The target is a GHKL domain-containing protein from Bacteroidota.

Target sequence: MDNTTPEYTMSEFFSKCYEKMHKGAILVAYKGEVNSNIIADALELIEYKLTQEAVETPVRKKLYNVMVECLQNLYHHVDTIPDAVQDSSFGAFIISKIDNGFYLSTGNMIEADKKSNLQGKIDKINSLSKEELKEFYKFVLNNQSFSDKGGGGLGLIDIAKKTGNKLNYEFIQYNDSYYFFILSVLVNGR

Starting minibinder: HPFLLMLVIVEGGRVVVYLLNEEGEVVVRVEVPSTVSPRELLRLVDEARREYEEHGRFVEITVN

Predicted starting complex, target first:
Amino acid sequence: MDNTTPEYTMSEFFSKCYEKMHKGAILVAYKGEVNSNIIADALELIEYKLTQEAVETPVRKKLYNVMVECLQNLYHHVDTIPDAVQDSSFGAFIISKIDNGFYLSTGNMIEADKKSNLQGKIDKINSLSKEELKEFYKFVLNNQSFSDKGGGGLGLIDIAKKTGNKLNYEFIQYNDSYYFFILSVLVNGR
Amino acid sequence: HPFLLMLVIVEGGRVVVYLLNEEGEVVVRVEVPSTVSPRELLRLVDEARREYEEHGRFVEITVN
Repeated sequence: MDNTTPEYTMSEFFSKCYEKMHKGAILVAYKGEVNSNIIADALELIEYKLTQEAVETPVRKKLYNVMVECLQNLYHHVDTIPDAVQDSSFGAFIISKIDNGFYLSTGNMIEADKKSNLQGKIDKINSLSKEELKEFYKFVLNNQSFSDKGGGGLGLIDIAKKTGNKLNYEFIQYNDSYYFFILSVLVNGR
Repeated sequence: HPFLLMLVIVEGGRVVVYLLNEEGEVVVRVEVPSTVSPRELLRLVDEARREYEEHGRFVEITVN
């Protein structure tokens, strides 16, 4: 089958995307509009669920801080999409429980012409040691060029710093103009 | 007791929270306008969860 253009309905496409956004047991799944007010609501709901799961306090605090950065990064991407695109304000967020940690994933539409730049930013971050990340963060904070390219650069660096793990990503083509961008990260702990 | 999966759908000015059991069945559904505060939404979700846990029957709360 030729997959150069999507052959899915919107529902089928997103079902495919969600299958790629989790590992292990899903604890929380969020789908819908993303704006600053909804981020606050989502964080409250997630905190409720994590308390129900009896997550150890140090791990729960790390999860919360990483989730804040992930959701802010998600909002940044959604905010940059033209309103005329159906479901352009749409975002997804999934927290999954795995053996030694939690797998956090965000998903949003991204313009196809921004894919290479975003991929390059993530690959750059993933190439850095812990110490190099600290220096790169200072550089970006003082120079703006990385953060000004529409990739949410400081947020991505913060996620990598806070977790100590590589940023996993995937681009799933929706059509010639758009990809669904998945960003995933592991937060270690019980 | 196994914990419930929480699914949150936000669309059209409304928030719907689903709680699912381990079998993937919806056991609680709470729907509110997006103008409802997070604290009030959580209160309704917790109320519905407790009612489900007490009686073992589907619980639905809808605020218009």

All structures and binding effects described here are computed predictions, not measurements.

## Design 1: position 9

The starting binder is the first incumbent, the best design so far. Its I9, on the first strand, rests against target K31. What does I to Y at position 9 do?

Prediction: Computed affinity decreases, and the binder has no reliable placement. The aromatic ring may fit here less well than isoleucine, which stays.

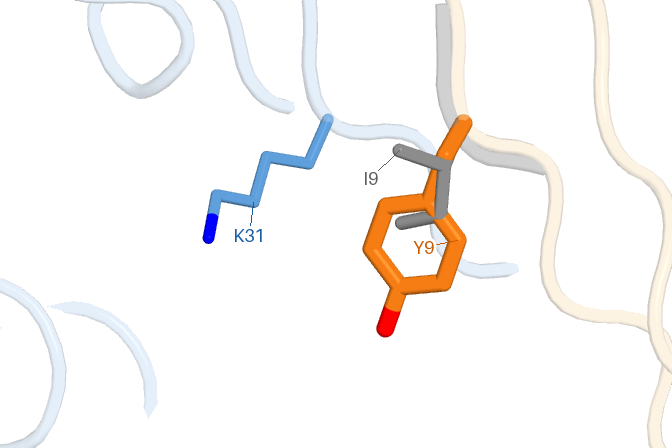
I to Y at position 9 with target K31, showing the old side chain in gray, the new in orange and the target in blue. In every panel, a dashed line is a polar contact in that particular model; the text counts only contacts that most of the models share.

## Design 2: position 3

Binder F3 lies in a loop and only grazes target E53. Does F to Q at position 3 matter?

Prediction: Modelled affinity is about the same. Glutamine makes fuller contact with target E53, to no evident benefit, and the incumbent stands.

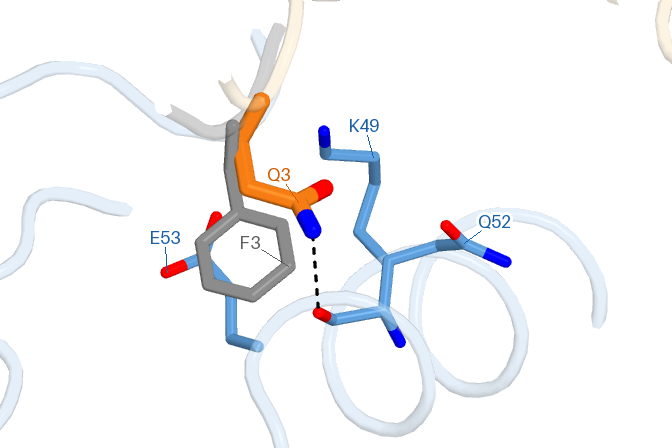
F to Q at position 3, with target K49, Q52 and E53.

## Design 3: position 3

What if the ring brushing target E53 shrinks to a methyl group, through F to A at position 3?

Prediction: There is little change in expected affinity, and F3 stays. Alanine also skims target E53, suggesting that the ring contributes little.

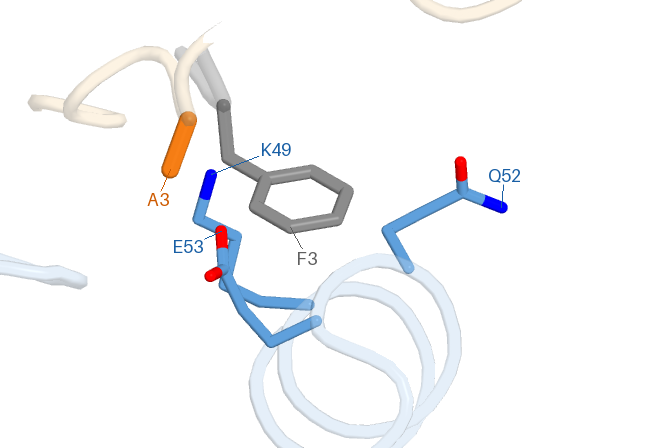
F to A at position 3, with target K49, Q52 and E53.

## Design 4: position 38

In the binder's helix, P38 meets D41 and E44 of a target helix. How does P to L at position 38 fare?

Prediction: The replacement decreases predicted affinity and is dropped. No dependable complex emerges; leucine may reach too far for the gap between the helices.

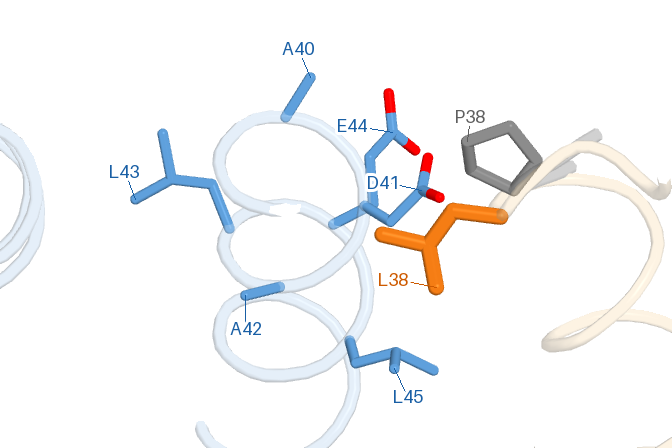
P to L at position 38, overlaid on the incumbent's pose, with target D41, E44 and L45.

## Design 5: position 6

Binder M6 leans on target Y48, and its backbone hydrogen-bonds to that of target L27 and A29. What follows from M to Q at position 6?

Prediction: Computed affinity decreases sharply, leaving the binding mode uncertain. Glutamine could form the same backbone bonds, so the likely problem is a polar amide in a greasy spot. M6 stays.

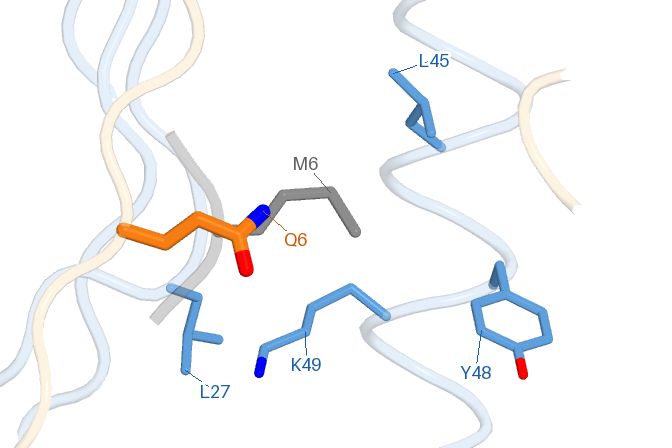
M to Q at position 6, with target L27, L45, Y48 and K49.

## Design 6: position 3

Binder F3 has only its glancing contact with target E53. What about a flexible hydrophobic chain, with F to M at position 3?

Prediction: Expected affinity holds roughly steady. Methionine lies against target L27 and E53, but these contacts seem to add little, and the incumbent remains.

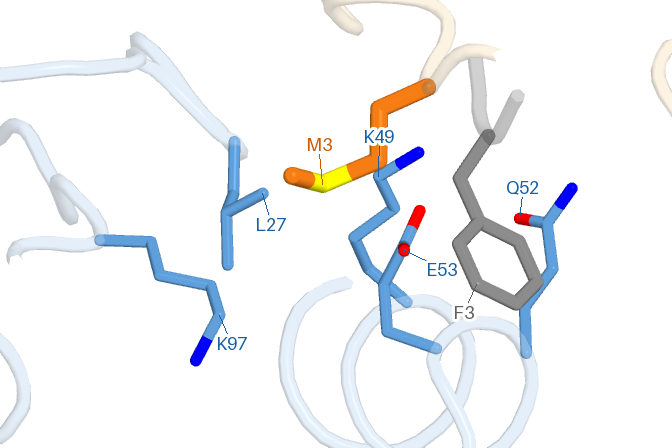
F to M at position 3, with target L27, K49, Q52, E53 and K97.

## Design 7: position 10

Binder V10 sits against target Y30 and pairs its backbone with target K31 and E33. What comes of V to L at position 10?

Prediction: Modelled affinity shows a large decrease, so V10 stays. The binder cannot be placed with confidence. Leucine branches farther from the backbone, a shape that may sit awkwardly here.

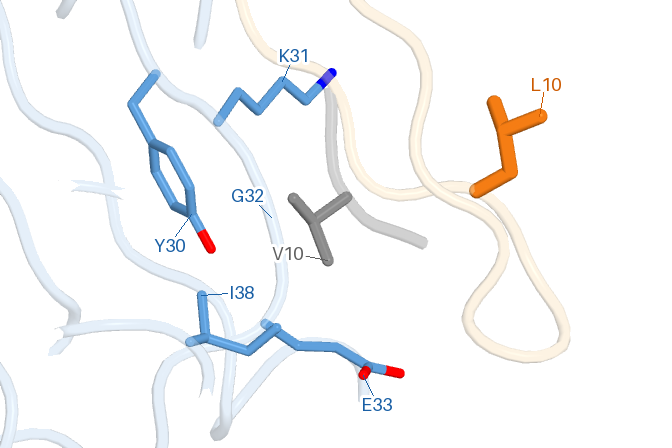
V to L at position 10, overlaid on the incumbent's pose, with target Y30, K31, E33 and I38.

## Design 8: position 8

Binder V8 touches target Y30 and L45, with backbone hydrogen bonds to target A29 and K31. How does the strand take V to P at position 8?

Prediction: Computed affinity decreases steeply, with no trustworthy pose, and the incumbent holds. Proline lacks the backbone NH used in strand pairing, which probably disrupts the link to the target.

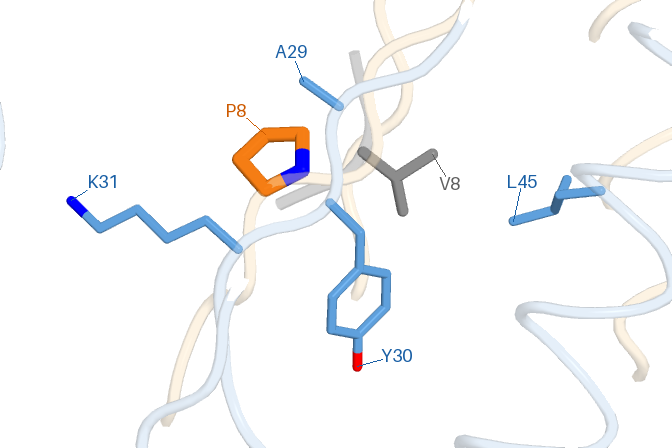
V to P at position 8, overlaid on the incumbent's pose, with target A29, Y30, K31 and L45.

## Design 9: position 8

V to L at position 8 keeps that NH and adds a carbon where valine meets target Y30 and L45. What happens?

Prediction: Expected affinity decreases greatly, and the complex is poorly defined. Hydrophobicity alone appears insufficient; valine's compact shape and preference for strands may both matter. V8 stays.

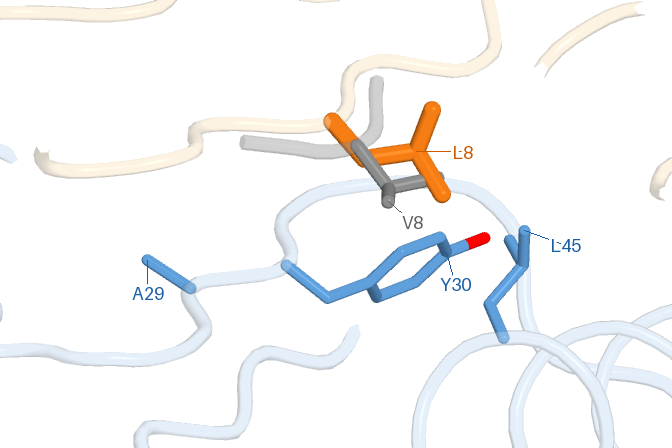
V to L at position 8, with target A29, Y30 and L45.

## Design 10: position 8

What if an aromatic ring takes valine's place beside target Y30 and L45, through V to F at position 8?

Prediction: Modelled affinity decreases, again without a reliable pose, and valine is retained. The loss is milder than with leucine, so bulk is unlikely to be the whole explanation.

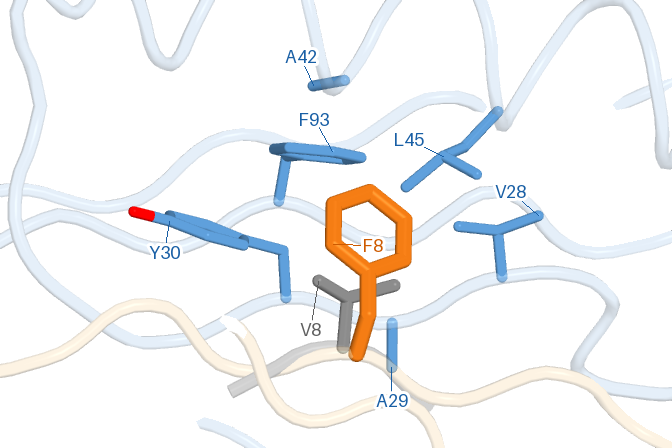
V to F at position 8, with target V28, Y30, A42, L45 and F93.

## Design 11: position 41

On the binder's helix, L41 contacts target L45. What is the effect of L to F at position 41?

Prediction: A decrease in computed affinity leaves the incumbent in place. The bound arrangement is uncertain, but a rigid ring may nest less well against the target's leucine.

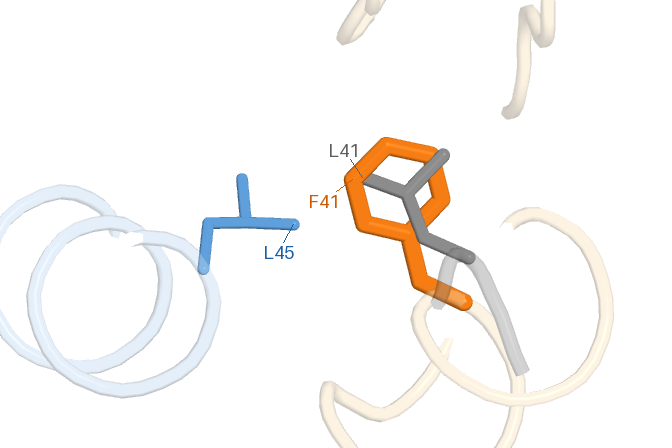
L to F at position 41, with target L45.

## Design 12: position 10

Binder V10 lies alongside target Y30, K31 and E33. How does V to Y at position 10 compare?

Prediction: Expected affinity is essentially unchanged, so V10 stays. Tyrosine preserves those contacts, reaches target I38 and hydrogen-bonds to target D41. A large residue can apparently fit, though the contacts do not explain why it gains nothing.

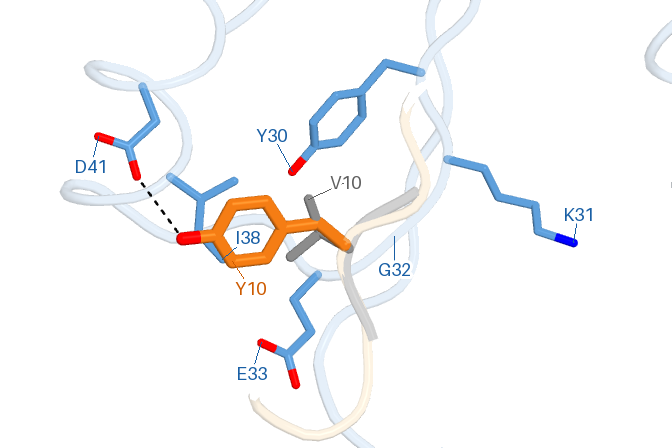
V to Y at position 10, with target Y30, K31, E33, I38 and D41.

## Design 13: position 38

Binder P38 rests on target D41 and E44. What does P to V at position 38 bring?

Prediction: Computed affinity increases greatly, making this the new incumbent. Valine keeps both contacts and adds target L45. Since leucine fares worse than proline, the gain probably reflects a compact hydrophobic fit more than the mere removal of proline.

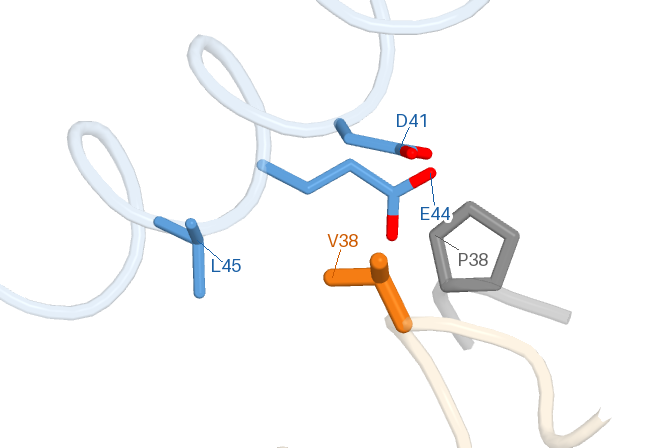
P to V at position 38, with target D41, E44 and L45.

## Design 14: position 5

In the incumbent, now carrying V38, strand residue L5 touches target I26. Where does L to A at position 5 lead?

Prediction: Modelled affinity increases, and A5 is carried forward. Alanine still touches target I26, so the contacts offer no clear reason. A smaller side chain might let the strands settle together more easily.

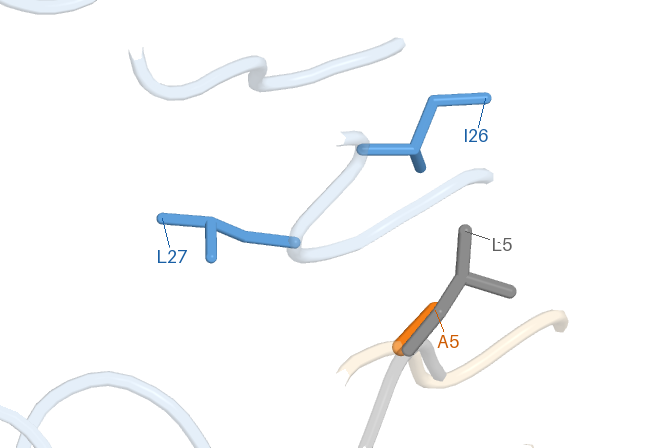
L to A at position 5, with target I26 and L27.

## Design 15: position 10

Binder V10 still contacts target Y30 and pairs with target K31 and E33. What about a small polar residue, with V to N at position 10?

Prediction: With an increase in expected affinity, N10 joins A5 and V38 in the incumbent. Asparagine retains the packing and backbone bonds while adding a hydrogen bond to target Y30, a plausible source of the gain.

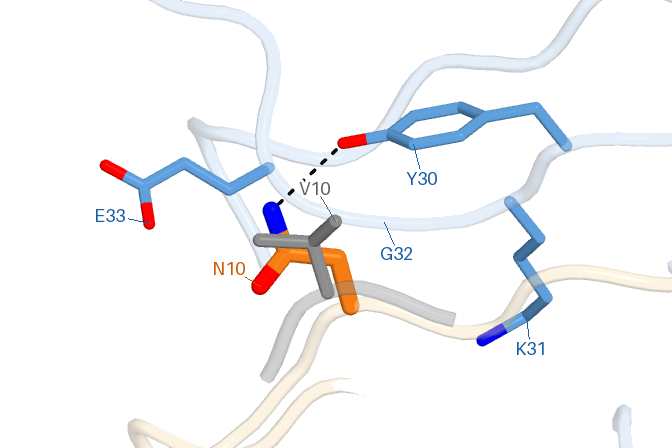
V to N at position 10, with target Y30, K31, G32 and E33.

## Design 16: position 42

Binder L42, in the helix, nestles against target E44, L45 and Y48. What does a positive charge do, through L to K at position 42?

Prediction: Computed affinity decreases, and L42 stays. Lysine forms a salt bridge with target E44 and still touches target Y48, but loses target L45. Binder M6 also loses contact with target V28, L45 and K49. The charge pair seemingly cannot repay the looser packing.

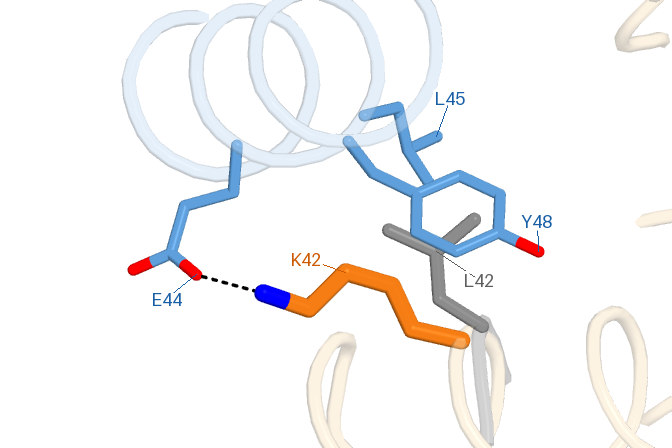
L to K at position 42, with target E44, L45 and Y48.

## What this target wants

Design 15 is the best overall, with predicted affinity far above the start's. It combines L to A at position 5, V to N at position 10 and P to V at position 38.

Final minibinder: HPFLAMLVINEGGRVVVYLLNEEGEVVVRVEVPSTVSVRELLRLVDEARREYEEHGRFVEITVN

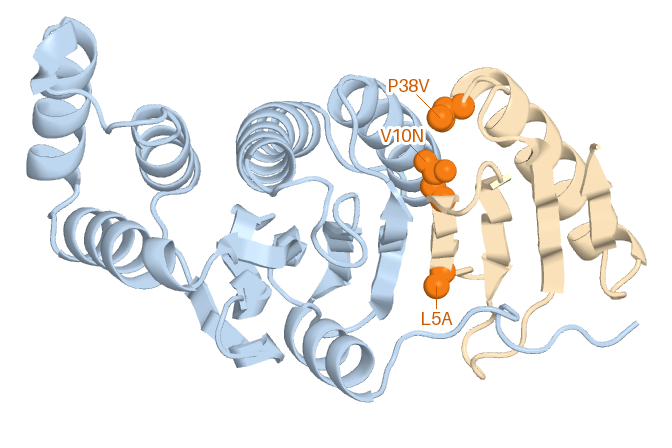
The final complex, with the target in pale blue, the binder in pale orange and side chains that differ from the start as orange spheres.

The predictions favor a binder strand whose backbone, at positions 6, 8 and 10, pairs with target L27, A29, K31 and E33. Among the residues tried, they prefer small alanine at 5, hydrophobic methionine at 6, compact valine at 8 and, at 10, an asparagine that hydrogen-bonds to target Y30. Binder position 3 tolerates varied side chains.

On the binder's helix, they favor aliphatic residues around target L45: valine at 38 and leucine at 41 and 42. Binder D46 and R49 hydrogen-bond to target Y48, though no replacement tests their importance.

In the binder, the predictions argue against glutamine at 6, proline or larger hydrophobic residues at 8, tyrosine at 9, leucine at 10 or 38, phenylalanine at 41, and trading hydrophobic packing for a salt bridge at 42.